Mutating a minibinder against a muconolactone isomerase domain protein

The starting design is a helical minibinder of 83 residues that rests its first, third and fourth helices against a muconolactone isomerase domain-containing protein from the candidate division Zixibacteria. The structures and binding outcomes described here all come from computation, and nothing was measured.

Target sequence: MFYAIIEHRIIDPENVEDLGWLMNVLLEKLAQIKFLMQKGVIKSHWAFKGGHGCISVLEVKDEKELNQILAEMPVDETMIKREIFPLTTLEEAIDNLSRNIIQV

Starting binder: SFREDFEALLDAAGSAPDEEAYRRAEAFIRKYPEEELSEEEKDVLRMIKLYKLGLRLKKESGEAAYKEKVEKRARLRRELGLN

A model of the two together, with the target as the first chain:
Amino acid sequence: MFYAIIEHRIIDPENVEDLGWLMNVLLEKLAQIKFLMQKGVIKSHWAFKGGHGCISVLEVKDEKELNQILAEMPVDETMIKREIFPLTTLEEAIDNLSRNIIQV
Amino acid sequence: SFREDFEALLDAAGSAPDEEAYRRAEAFIRKYPEEELSEEEKDVLRMIKLYKLGLRLKKESGEAAYKEKVEKRARLRRELGLN
């Protein structure tokens, strides 16, 4: 099953101690993303220009596995806003359109 | 090389114990004096110095106290972040 995940970082610390904490978290996040790409779980990852967000395409077994992967990420709802979009193929999208036209 | 050493440090950040990651960050900073680096490499070195600081603060505060500080700040931002 494929999912698109869009993340926006909602914190922006200004003092050096909080920047140290944030950098600790961000490097751990980058390491986890690299690992998940190597395992083929993250199919693609792009950072937004301007540095406050990213988009990832994941291939997972089901929604349970997706939620486990997201729960293991070193960030949470206090640091990021996350949007999750289940994906389908163009072929299935065409089939769905054809069924809806017939019913009208 | 700088790139290879940075990638090794990144791998340690994801998998190694905090004390090992700290030692690797220290070694990286010593190996690459700032005056010999490009502007991009200086930015990476600065991020690694901040990463090392974060590991020290985590150790000095204890992991539970460090996480509590982080969660308390995150809760405060949520209470104020709608404005």

Binder helix 1 puts Leu10 against the target's Leu27, Leu30 and Ala31, and pairs Asp11 with the target's Lys34. Helix 3 covers target Val16, Leu19, Met23 and Asn24. Helix 4 lies over target Trp21 and makes salt bridges to target Glu17 and Asp18. Each step mutates the best design so far and is compared with it.

The first step is binder Leu50 to Asp, and what happens to predicted binding is that it goes down. The leucine, on helix 3, sits against target Leu19 and Met23, while the aspartate variant has no reliable bound structure. Burying a charge among those greasy side chains is the likely cost, and Leu50 stays.

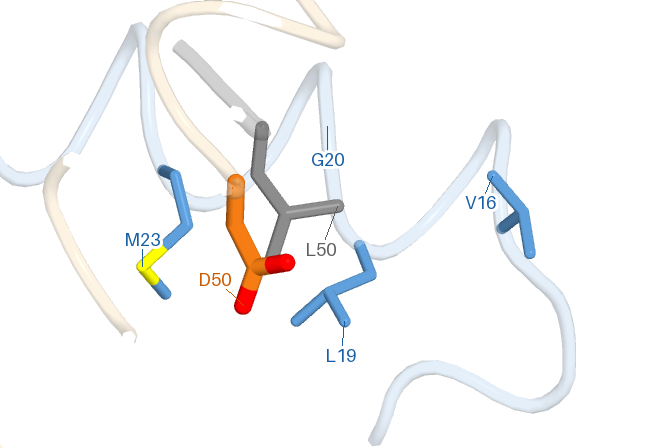
Binder Leu50 to Asp near target Val16, Leu19 and Met23, with the old side chain gray, the new one orange and target residues blue. Throughout, dashed lines are the polar contacts of just the one model drawn; the description keeps to bonds found in a majority of the models.

What binder Leu10 to Phe does, basically, is reduce predicted binding. Leucine touches target Leu27, Leu30 and Ala31, but with phenylalanine the binder cannot be placed with confidence. Both residues are hydrophobic, so the ring's size or shape is probably at fault. The mutation is dropped.

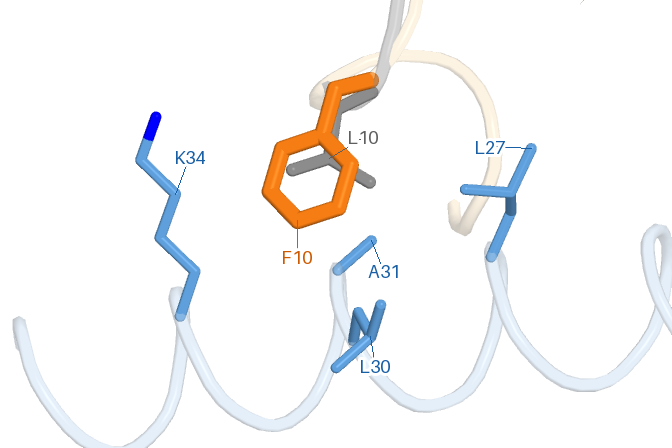
Binder Leu10 to Phe beside target Leu27, Leu30, Ala31 and Lys34.

The model suggests that binder Leu55 to Ala hinders recognition of the target. This helix 3 leucine leans on target Asn24, and trimming it leaves the docking uncertain. A methyl group may be too short to supply the same packing, so the leucine is kept.

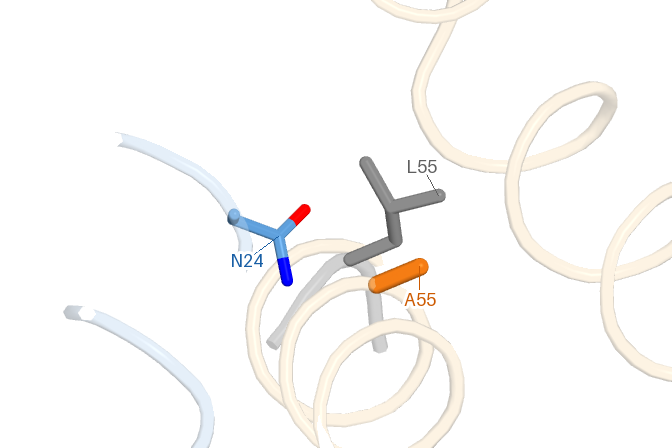
Binder Leu55 to Ala next to target Asn24.

On changing binder Lys69 to Asn, modeling suggests that the design retains about the same affinity. The helix 4 lysine forms a salt bridge with target Glu17, whereas asparagine makes no lasting contact. That bridge seems to add little here, as is common for charge pairs that compete with water. Lys69 remains.

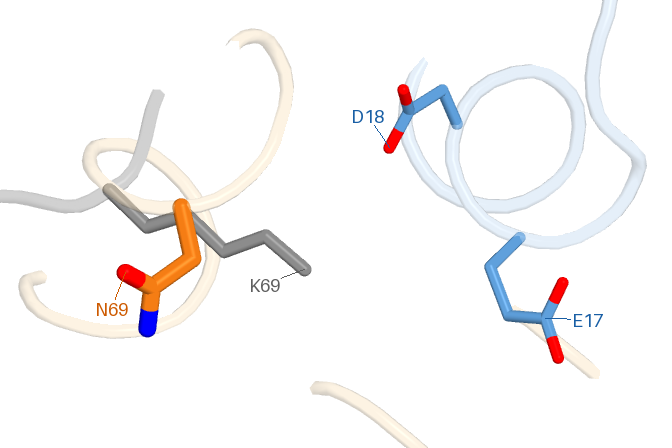
Binder Lys69 to Asn with target Glu17 and Asp18.

Predicted affinity for the binder's Leu10 to Val variant goes up. Valine keeps target Leu30 and Ala31 and lets go of Leu27. Elsewhere, binder Leu55 gains a backbone hydrogen bond to target Asn24, and binder Asp18 is no longer close to the like-charged target Glu28. Taken with the phenylalanine result, this suggests that a compact hydrophobic residue lets the helices settle more comfortably. Val10 is carried forward.

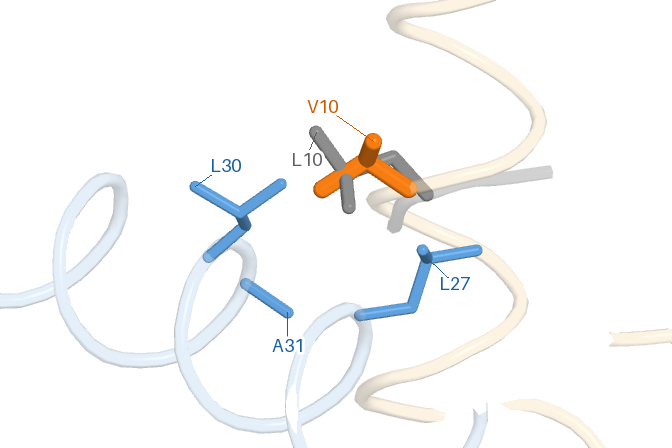
Binder Leu10 to Val facing target Leu27, Leu30 and Ala31.

In the computational screen, binder Phe6 to Arg is predicted to weaken binding sharply. Phe6, on helix 1, has no consistent target contact, yet the arginine variant yields no trustworthy complex. The contacts don't explain this, though the ring may support the binder's own fold. Phe6 stays.

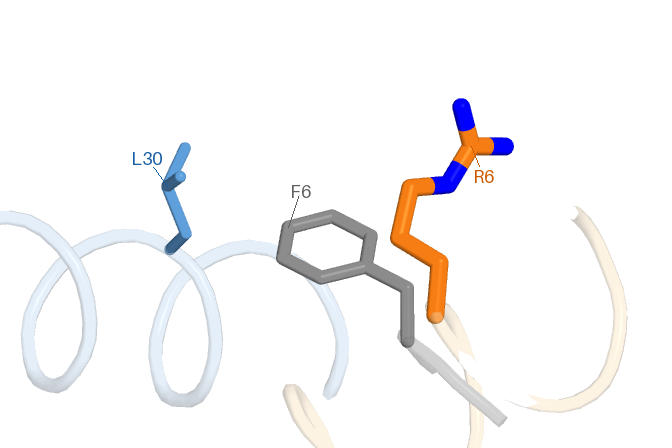
Binder Phe6 to Arg near target Leu30.

With binder Ala74 to Phe, what happens to computed binding is that it goes up. In the best design so far, this helix 4 alanine has no stable partner, while the ring reaches target Ile11, Pro13, Asp18, Trp21 and Met79. The binder also shifts: its Tyr66 gains a hydrogen bond to the target's Glu17 backbone, and its Lys67 meets target Trp21. On the other hand, binder Met47 leaves target Leu27, and binder Glu71 approaches the like-charged target Asp76. Filling a largely hydrophobic patch plausibly outweighs those costs. Phe74 joins Val10.

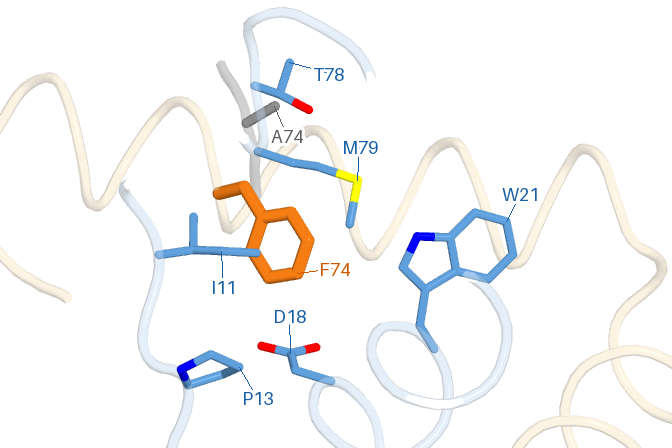
Binder Ala74 to Phe among target Ile11, Pro13, Asp18, Trp21, Thr78 and Met79.

What binder Arg73 to Tyr does is cut predicted binding by a lot. The helix 4 arginine forms salt bridges with target Glu17 and Asp18, whereas tyrosine only rests against Asp18. The new contacts of binder Tyr66 and Lys67 disappear too, as does the close approach of binder Glu71 to target Asp76. This acidic spot appears to want a positive charge, so Arg73 is retained.

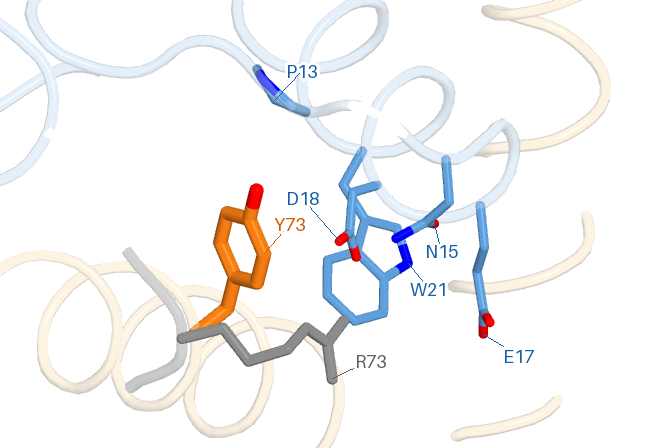
Binder Arg73 to Tyr with target Pro13, Asn15, Glu17, Asp18 and Trp21.

The model suggests that binder Lys69 to Glu severely hinders recognition. The salt bridge to target Glu17 gives way to contact with target Trp21. Binder Tyr66 loses its hydrogen bonds to the target backbone, and binder Lys67 comes off Trp21. New contacts, including a bridge from binder Arg75 to target Glu77, do not compensate. Since neutral asparagine is tolerated in the starting design, repulsion from target Glu17 is a likelier cause than the missing bridge alone. The mutation is discarded.

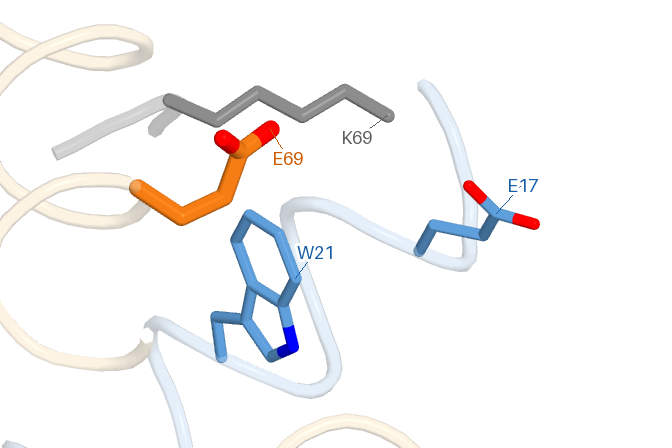
Binder Lys69 to Glu beside target Glu17 and Trp21.

With binder Asn83 changed to Leu, modeling suggests that affinity holds roughly steady. This residue, in the loop ending the chain, only grazes target Ile10 and Asp12, and leucine finds no regular partner. Helix 4 picks up some packing on target Glu17, Asp18 and Trp21, while binder Phe74 loses target Pro13. These changes seem to amount to little, and Asn83 stays.

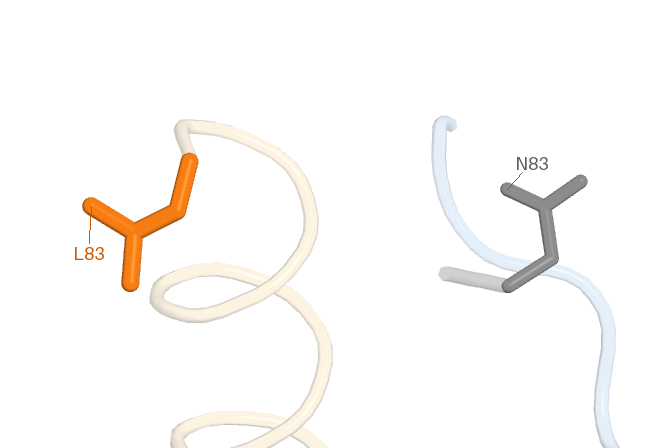
Binder Asn83 to Leu, with the old binder laid onto the new pose and no target residue near enough to draw.

Predicted affinity for the binder's Gly54 to Leu variant goes down steeply. The helix 3 glycine lightly brushes target Gly20, Trp21 and Asn24, and the leucine variant has no dependable docking. Glycine lets helices approach closely, so there is probably no room for a bulky side chain here. Gly54 is kept.

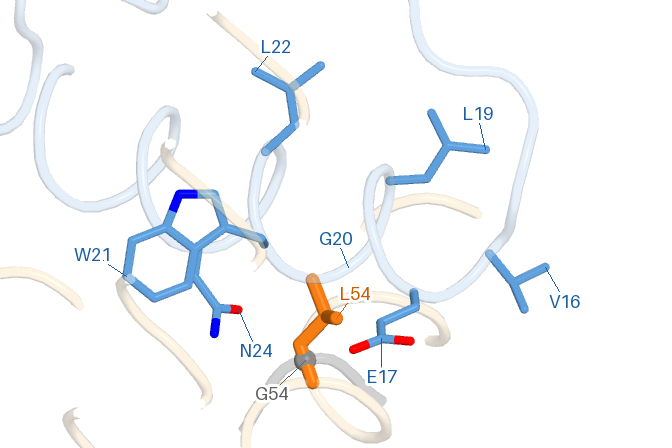
Binder Gly54 to Leu, laid onto the earlier design's pose, near target Gly20, Trp21 and Asn24.

In the screen, binder Tyr66 to Ser is predicted to weaken binding. The helix 4 tyrosine lies against target Trp21 and hydrogen bonds to the backbone of target Glu17 and Trp21. Serine keeps none of this, although binder Arg73 adds packing on target Asp18. A hydroxyl without the ring's reach and surface is apparently not enough, and Tyr66 remains.

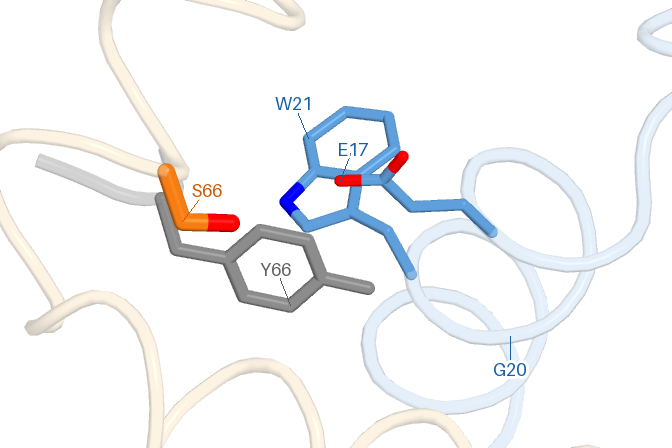
Binder Tyr66 to Ser with target Glu17, Gly20 and Trp21.

What happens with binder Val10 to Asp is that predicted binding falls a long way. Valine nestles against target Leu30 and Ala31, while aspartate leaves no convincing bound arrangement. The two are similar in size, which points to the cost of pulling a carboxylate out of water onto a nonpolar surface. Val10 stays.

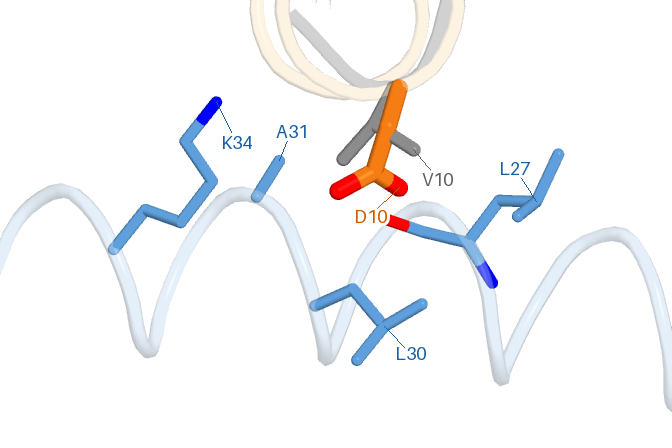
Binder Val10 to Asp, laid onto the earlier design's pose, beside target Leu27, Leu30, Ala31 and Lys34.

What binder Leu55 to Tyr does, basically, is reduce modeled binding greatly. Leucine sits snugly on target Asn24, whereas the larger tyrosine only skims it. With alanine also unfavorable, the position seems to depend on a matching shape of medium size. Leu55 is retained.

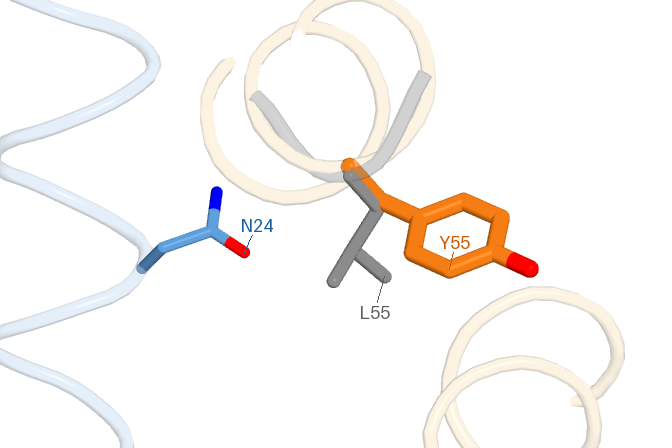
Binder Leu55 to Tyr next to target Asn24.

The model suggests that binder Arg77 to Ile enhances recognition of the target. This helix 4 arginine has a salt bridge to target Asp18, and isoleucine makes no persistent contact, so the local contacts don't explain the gain. Elsewhere, binder Met47 regains target Leu27, binder Leu50 reaches target Val16 and binder Glu63 meets target Trp21, while binder Arg78 loses a hydrogen bond to the target's Glu77 backbone. Perhaps the bridge is dispensable with binder Arg73 nearby, and the binder seats better without it. Ile77 is carried forward.

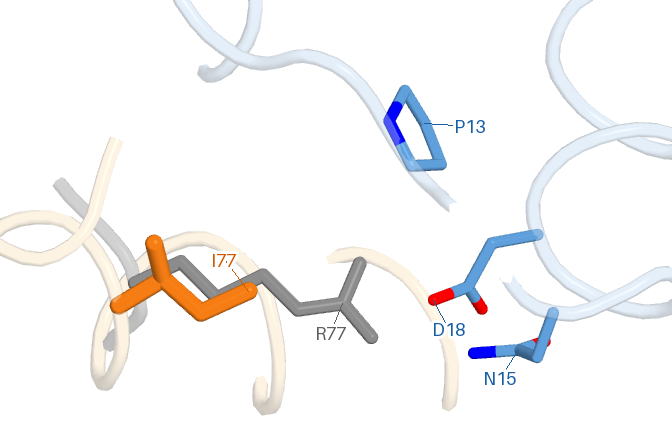
Binder Arg77 to Ile near target Pro13, Asn15 and Asp18.

Screened in the design that now carries Ile77, binder Val10 to Asp is predicted to weaken binding drastically. Valine again touches target Leu30 and Ala31, and the aspartate variant again cannot be placed reliably. The change in helix 4 apparently does not offset a charge on this patch, so valine is kept.

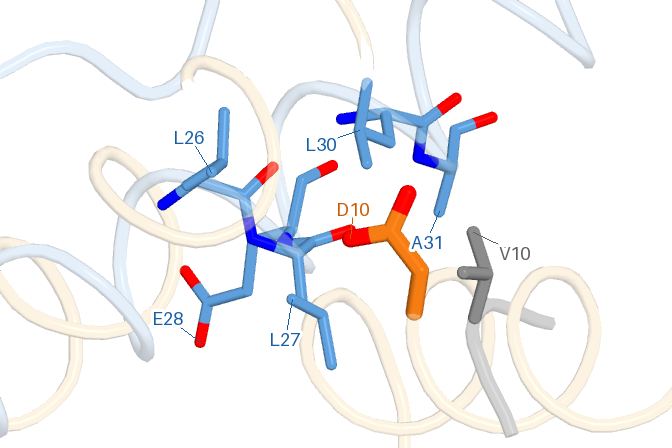
Binder Val10 to Asp, laid onto the earlier design's pose, with target Leu26, Leu27, Glu28, Leu30 and Ala31.

The best design overall combines Leu10 to Val, Ala74 to Phe and Arg77 to Ile. It is predicted to bind far better than the start, with a confidently modeled interface.

Final binder: SFREDFEALVDAAGSAPDEEAYRRAEAFIRKYPEEELSEEEKDVLRMIKLYKLGLRLKKESGEAAYKEKVEKRFRLIRELGLN

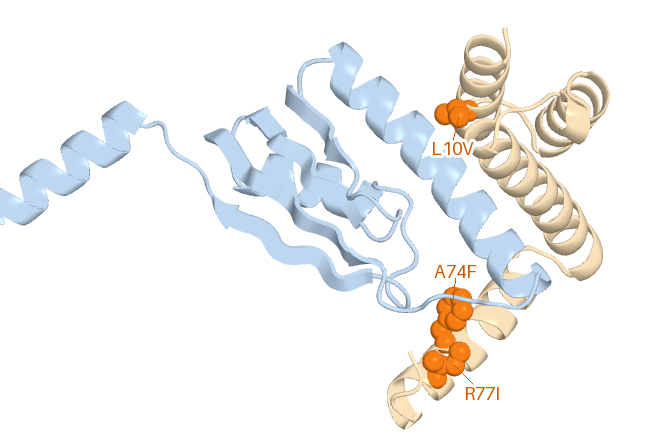
The whole final complex, with the target pale blue, the binder pale orange and side chains that differ from the start as orange spheres.

For this target, the predictions favor well-fitted hydrophobic residues along its helical face: a compact valine at binder position 10 against target Leu30 and Ala31, leucine at 50 against target Val16, Leu19 and Met23, and leucine at 55 against target Asn24, with glycine at 54 leaving room. On binder helix 4, they favor tyrosine at 66 over target Trp21, phenylalanine at 74 reaching target Ile11, Pro13 and Met79, and arginine at 73 facing target Asp18. Salt bridges differ in value, since binder position 69 tolerates asparagine and 77 does better with isoleucine.

The predictions argue against negative charge at binder positions 10, 50 and 69, extra bulk at 10, 54 and 55, and short side chains at 55 and 66. They also favor keeping binder Phe6, even though it makes no regular contact with the target.